# Mutations at a nanobody interface with a YgjP-like metallopeptidase domain

The starting design is a 120-residue nanobody (VHH) modelled with all three CDRs against a YgjP-like metallopeptidase domain-containing protein from Actinobacteria bacterium BACL2 MAG-121220-bin52.

Target: MGEEDLYKRSLELLAKYLPECPVKPASVTWRTMSERWGSCTTVERSIRISERLNGAPGYVLDYLLVHELIHLMIADHGPAFEALLARFELGKEASAYLEGYEAGVRAGN

Starting design: QVQLQESGGGLVQAGGSLRLSCAASGSILVIVLYDWDRQAPGKQRELVATIIGEDGTIYADSVKGRFTISRDNAKNTVYLQMNSLKPEDTAVYYCNALVYNEDGGFTRYWGQGTQVTVSS

This is the structural model for those sequences.
Amino acid sequence: MGEEDLYKRSLELLAKYLPECPVKPASVTWRTMSERWGSCTTVERSIRISERLNGAPGYVLDYLLVHELIHLMIADHGPAFEALLARFELGKEASAYLEGYEAGVRAGN
Amino acid sequence: QVQLQESGGGLVQAGGSLRLSCAASGSILVIVLYDWDRQAPGKQRELVATIIGEDGTIYADSVKGRFTISRDNAKNTVYLQMNSLKPEDTAVYYCNALVYNEDGGFTRYWGQGTQVTVSS
Repeated sequence: MGEEDLYKRSLELLAKYLPECPVKPASVTWRTMSERWGSCTTVERSIRISERLNGAPGYVLDYLLVHELIHLMIADHGPAFEALLARFELGKEASAYLEGYEAGVRAGN
Repeated sequence: QVQLQESGGGLVQAGGSLRLSCAASGSILVIVLYDWDRQAPGKQRELVATIIGEDGTIYADSVKGRFTISRDNAKNTVYLQMNSLKPEDTAVYYCNALVYNEDGGFTRYWGQGTQVTVSS
């Protein structure tokens, strides 16, 4: 999936899950990262998604996109953030996939 | 259960300054964002400025460089500093806020408005 498709998907998810958000991301890009699955620079409205997720199940990618899109409005992971993230129906499944991925990497080391 | 109260409006000569305040009270967990809107007689309400989180600001083109939105979270208050005022800025100014409430929901609340009149 290229970055143009990634950006288009982020706009679909923003409209579906975060209609209250008055801004759109300026960019959504793939990035090499090992410490986290994604990041958002709120002031720049820029979102980075780990390249490790390119080719992951669609619901996993969608979950991470929604997670980073929330950062357009909310910087910390407090109760308001969690309430917005809970709108995504497959959050538990996505979290389980990511935990399994991390456990597999640790076991392969 | 949340109330917004604007203050600081009034009559000012062109070129002058005013500072609007909007205090939020009630059952508030988090104020996600504040907007200032305005409505001039016979015109549609328009967005003037938004503050998202601590420092994410958006301004209408007509006010960029002249108006500054800011917030004080300890007081649950948003401000609009209006400099270099023009007769075209004459309007009722409304604040609104997107609030995360104790019931776990997100609700937008509106103030009653404050009149700003700029004489030429």

Numbering is sequential along each chain, and all mutations are in the nanobody. In CDR1, V30, V32 and L33 meet target A80, M73 and P22, respectively. In CDR2, I52 and I58 touch target V23, with I52 also reaching M73. In CDR3, L98 lies against target E20, while Y100 and F106 cover a helical surface formed by P79, A80, A83 and L84. Every structure and every effect on binding reported here comes from computation, not experiment.

## D55Y

D55 in CDR2 grazes target V43. With tyrosine here, predicted binding is weaker, and the starting design remains the current lead. No reliable pose emerges; the ring may be too bulky for this site.

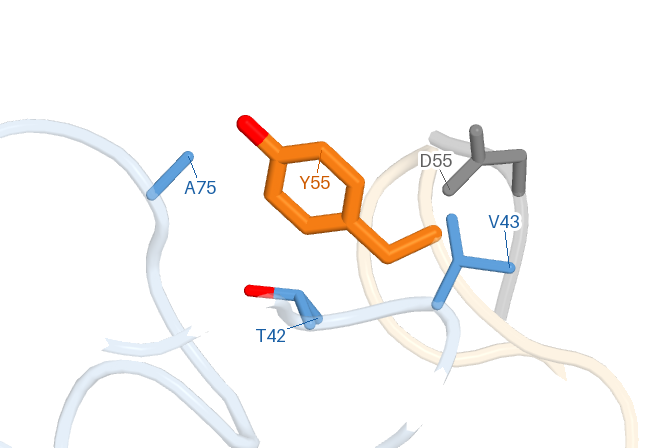
D55Y near target T42, V43 and A75, with the old side chain gray, the new one orange and target residues blue. The close-ups each come from a single predicted structure, whose polar contacts are dashed; some don't hold up in repeat predictions, and the text doesn't count them.

## G53K/Y100I/G104L

G53 and G104 brush target M73 and A83, respectively, while Y100 covers P79, A80 and A83. Predicted affinity drops sharply, so the set is discarded. The pose is uncertain, and either the lost ring or crowding at the former glycines could be responsible.

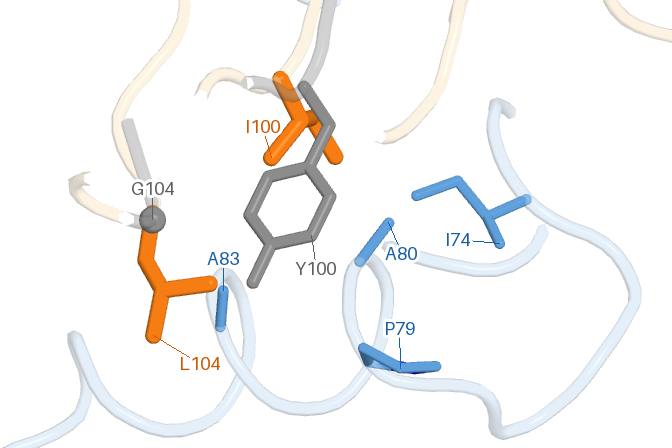
G104L and Y100I superposed on the earlier pose, with target I74, P79, A80 and A83.

## E102G

E102 in CDR3 has no steady target contact. The predicted effect is positive, and this design becomes the current lead. Glycine makes no steady contact either, so the contacts leave the gain unexplained.

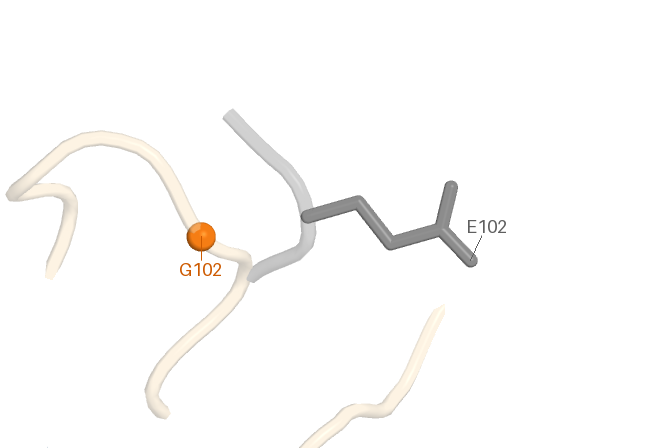
E102G, with no target residue close enough to draw.

## L33I/G56I

L33 rests on target P22, and G56 has no lasting contact. Predicted affinity increases greatly, and both mutations are carried forward. I33 stays on P22, while I56 reaches target V23, T42, R45 and L72. Nanobody V30, I52 and D55 pick up contacts with A80, P22 and T42, respectively, although R108 loses a hydrogen bond to the target's E20 backbone. Burial of the new side chain at 56 probably explains much of the gain, but neither mutation is tested alone.

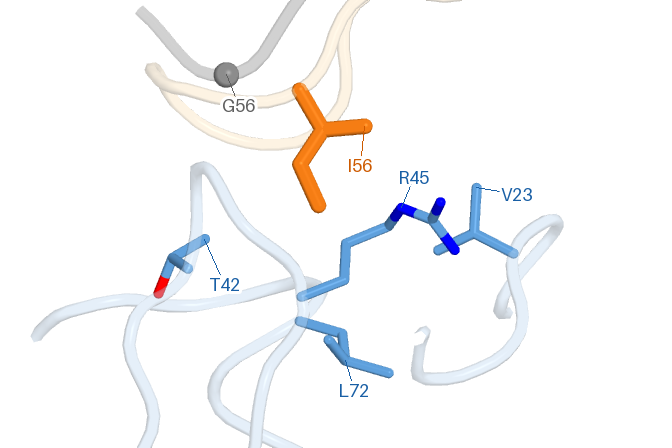
G56I with target V23, T42, R45 and L72.

## I33T/Y100F

I33 contacts target P22, and Y100 lies over P79, A80 and A83. The pair is predicted to impair binding severely and is dropped. With no dependable pose, the cause could be added polarity beside the proline, loss of the tyrosine hydroxyl, or both.

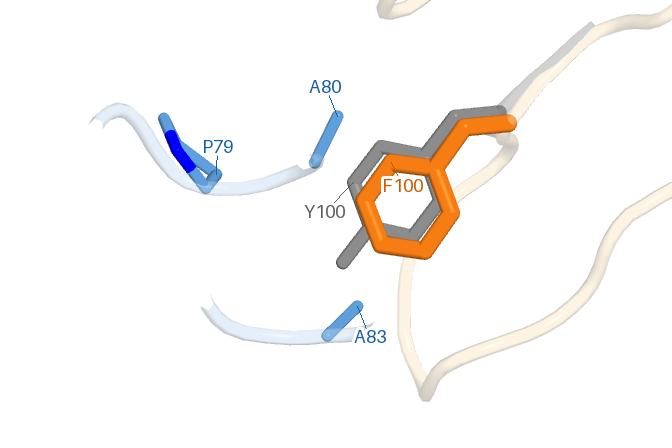
Y100F superposed on the earlier pose, with target P79, A80 and A83.

## I56V/F106A/R108S

I56 sits among target V23, T42, R45 and L72, F106 covers A80, A83 and L84, and R108 skims E20. Predicted binding is much weaker, leaving the current lead in place. The complex cannot be modelled confidently. Every side chain shrinks, so lost packing is a plausible cause.

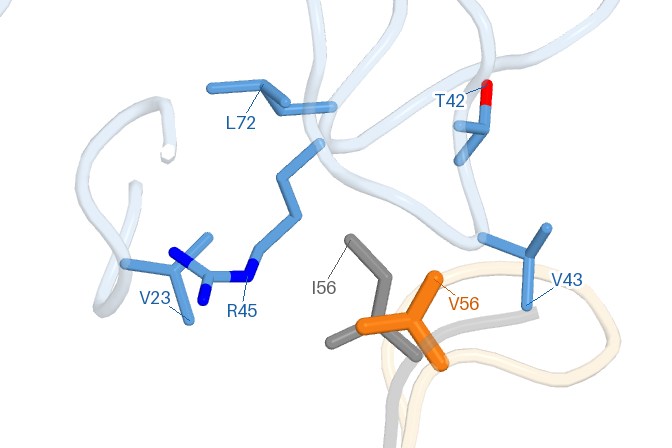
I56V superposed on the earlier pose, with target V23, T42, V43, R45 and L72.

## V32F/I56Y/F106K

V32 touches target M73, I56 occupies the site by V23 and L72, and F106 meets A80, A83 and L84. The predicted effect is strongly negative, and none is kept. No clear pose results. The new rings may crowd their sites, and lysine may place a charge against nonpolar surface.

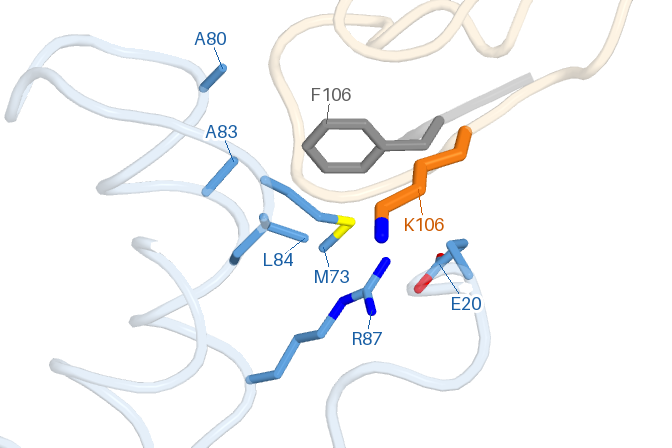
F106K superposed on the earlier pose, with target E20, M73, A80, A83, L84 and R87.

## V30R/I52A/Y100L

V30 contacts target A80, I52 spans P22, V23 and M73, and Y100 covers P79, A80 and A83. Predicted affinity is far lower, so the current lead stands. The pose is unresolved; trimming hydrophobic side chains while adding a charge may undermine both patches.

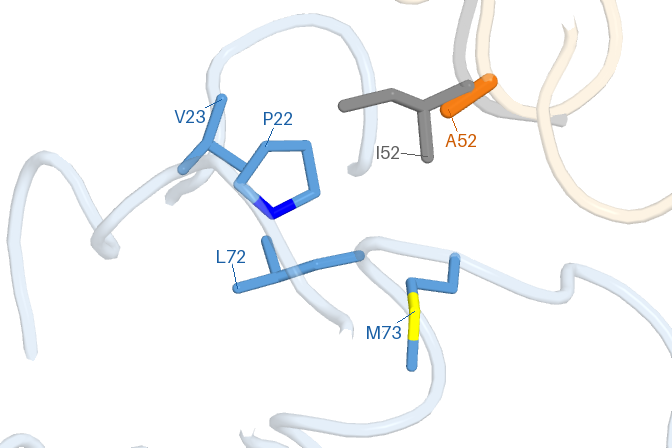
I52A superposed on the earlier pose, with target P22, V23, L72 and M73.

## I33M/G53S/I56F

I33 lies on target P22, G53 grazes M73, and I56 meets V23, T42, R45 and L72. Predicted affinity decreases, and the set is not retained. F56 keeps the same partners, M33 adds M73, and S53 has no steady contact. Nanobody I58 gains P22, but V32 loses M73, I52 loses V23 and D55 loses T42. The larger residues may be displacing their neighbors.

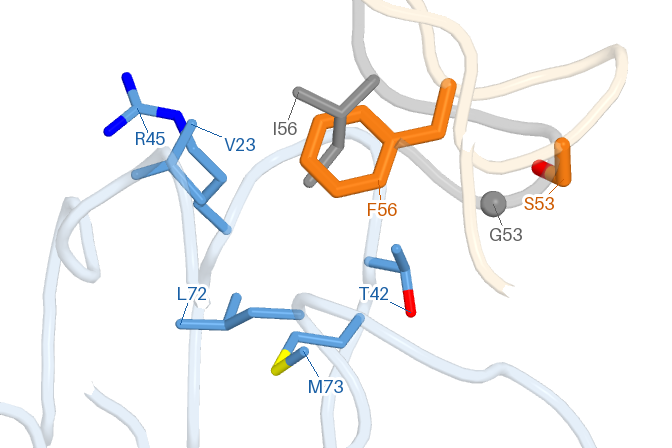
I56F and G53S with target V23, T42, R45, L72 and M73.

## V32P/L98E

V32 contacts target M73, and L98 rests against E20. Predicted binding becomes far weaker, and both mutations are rejected. No trustworthy pose is found. Proline could distort CDR1, and the new glutamate could repel target E20.

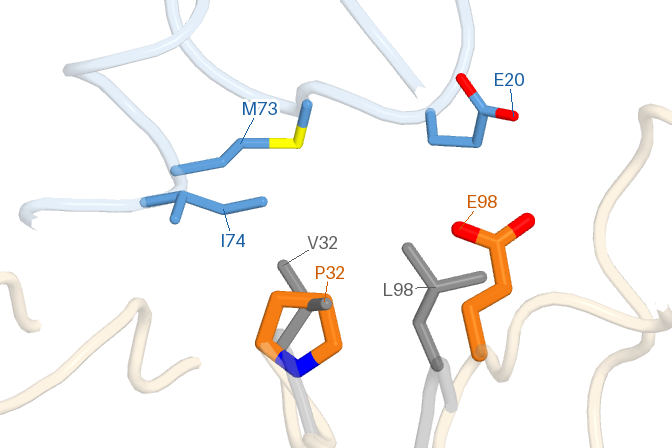
V32P and L98E superposed on the earlier pose, with target E20, M73 and I74.

## G105K

G105 in CDR3 makes no steady contact with the target. Predicted affinity is essentially unchanged, and the current lead keeps its glycine. Lysine also finds no lasting partner, which probably explains why it is tolerated.

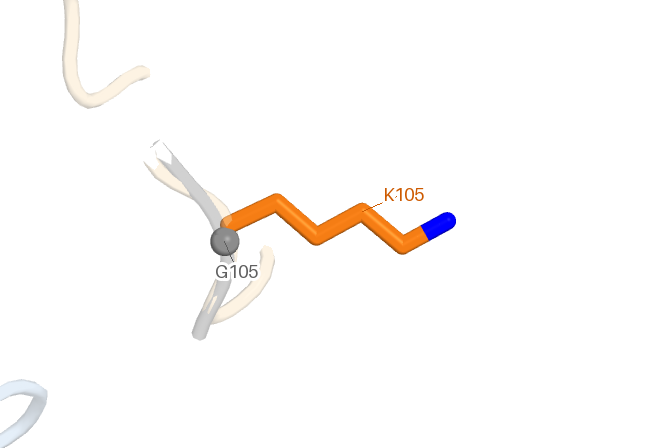
G105K, with no target residue near enough to show.

## I31V/Y34W/I52V

I31 and Y34 lack steady target contacts, whereas I52 touches P22, V23 and M73. Predicted binding is stronger, making this design the current lead. V31 and W34 likewise make no steady contact, and V52 keeps P22 and M73 but releases V23. Nanobody D55 trades packing against target T42 for a hydrogen bond to it, and V30 leaves A80. That bond may contribute, though no single mutation can be credited.

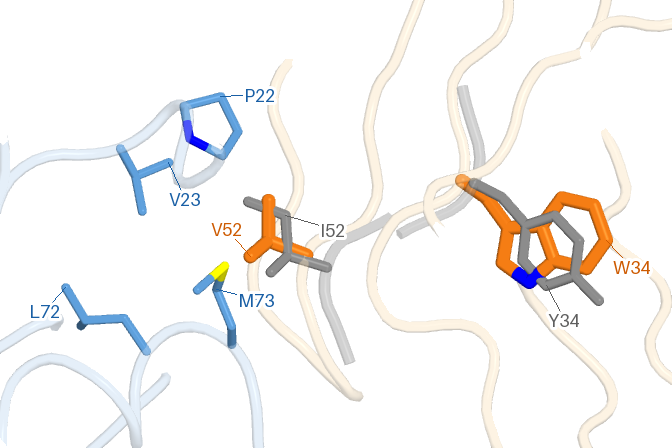
I52V and Y34W with target P22, V23, L72 and M73.

## I33Y/D55N/I58R

I33 meets target P22, D55 hydrogen-bonds to T42 and touches V43, and I58 contacts V23. The predicted effect is large and negative, so all are discarded. The pose is unreliable. Bulk at 33, altered hydrogen bonding at 55 and charge beside V23 are all possible causes.

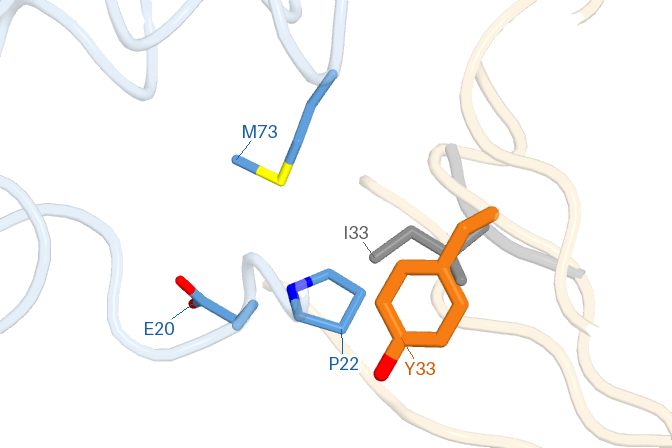
I33Y superposed on the earlier pose, with target E20, P22 and M73.

## Y100W

Y100 covers target P79, A80 and A83. Tryptophan is predicted to impair binding, and tyrosine stays. W100 reaches the same residues, but nanobody F106 loses A80, suggesting that the larger ring nudges its neighbor aside.

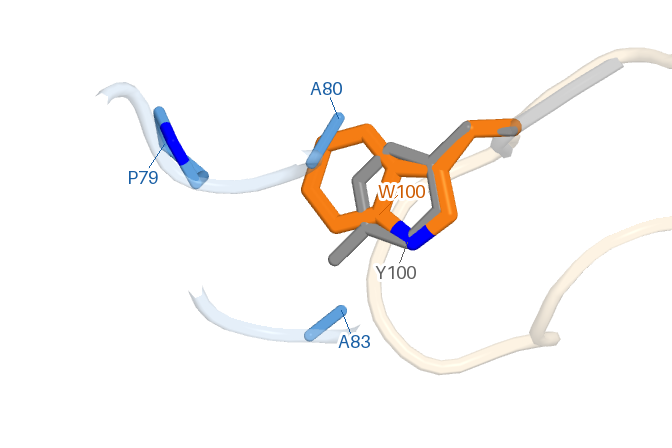
Y100W with target P79, A80 and A83.

## L98F/F106I

L98 touches target E20, and F106 lies across A80, A83 and L84. Predicted affinity falls steeply, and the current lead is unchanged. No firm pose is obtained. Both sites remain hydrophobic, which suggests that shape matters too.

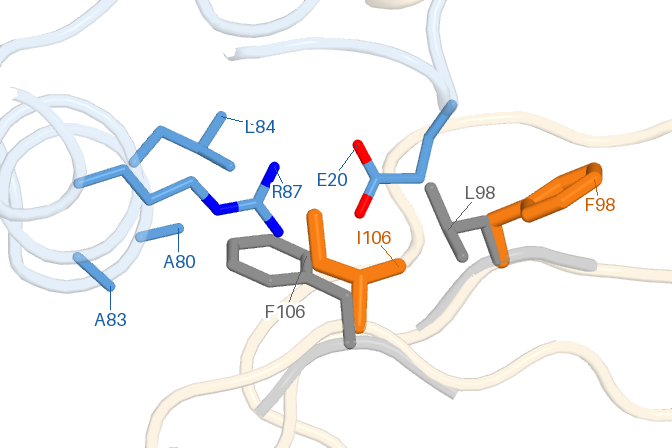
F106I and L98F superposed on the earlier pose, with target E20, A80, A83, L84 and R87.

## V52M/Y100W/G104W

V52 contacts target P22 and M73, Y100 covers P79, A80 and A83, and G104 brushes A83. Predicted binding is much weaker, and the set is dropped. The pose is poorly defined. Y100W alone costs less, so added bulk at 52 or 104 probably compounds the loss.

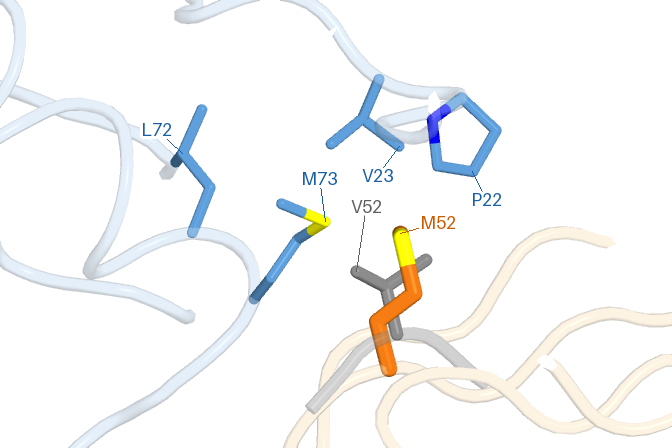
V52M superposed on the earlier pose, with target P22, V23, L72 and M73.

## Final design and target preferences

The best design carries I31V/L33I/Y34W/I52V/G56I/E102G. Its predicted binding is far stronger than that of the starting design, and its interface is modelled with confidence.

Final sequence: QVQLQESGGGLVQAGGSLRLSCAASGSILVVVIWDWDRQAPGKQRELVATIVGEDITIYADSVKGRFTISRDNAKNTVYLQMNSLKPEDTAVYYCNALVYNGDGGFTRYWGQGTQVTVSS

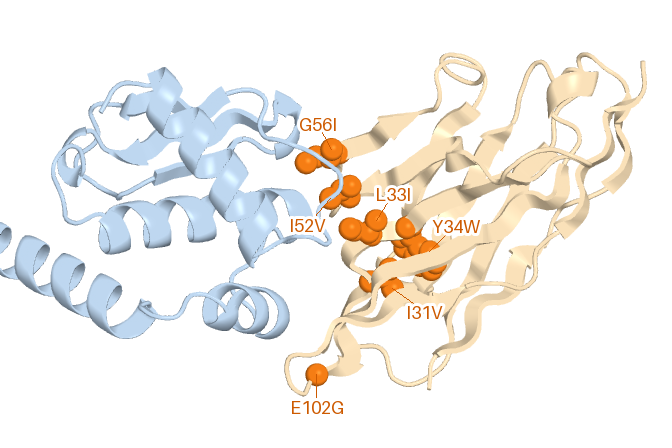
The final complex, with the target pale blue, the nanobody pale orange and side chains that differ from the start as orange spheres.

The predictions favor compact, branched hydrophobic residues at nanobody positions 32, 33, 52 and 58, facing target P22, V23 and M73. They also favor isoleucine at 56, against target V23, T42, R45 and L72, and aspartate at 55, which can hydrogen-bond to T42. In CDR3, they favor leucine at 98 beside target E20, with Y100 and F106 over the helix bearing P79, A80, A83 and L84, where the small alanines plausibly leave room for rings. Away from the contacts, glycine is preferred to glutamate at 102, and position 105 tolerates lysine.

The predictions argue against larger rings at 55 and 100. Less certainly, because these mutations come in groups, they also disfavor extra bulk at the aliphatic contacts, new charges against nonpolar surface, an acid facing target E20, and loss of either CDR3 ring at the interface.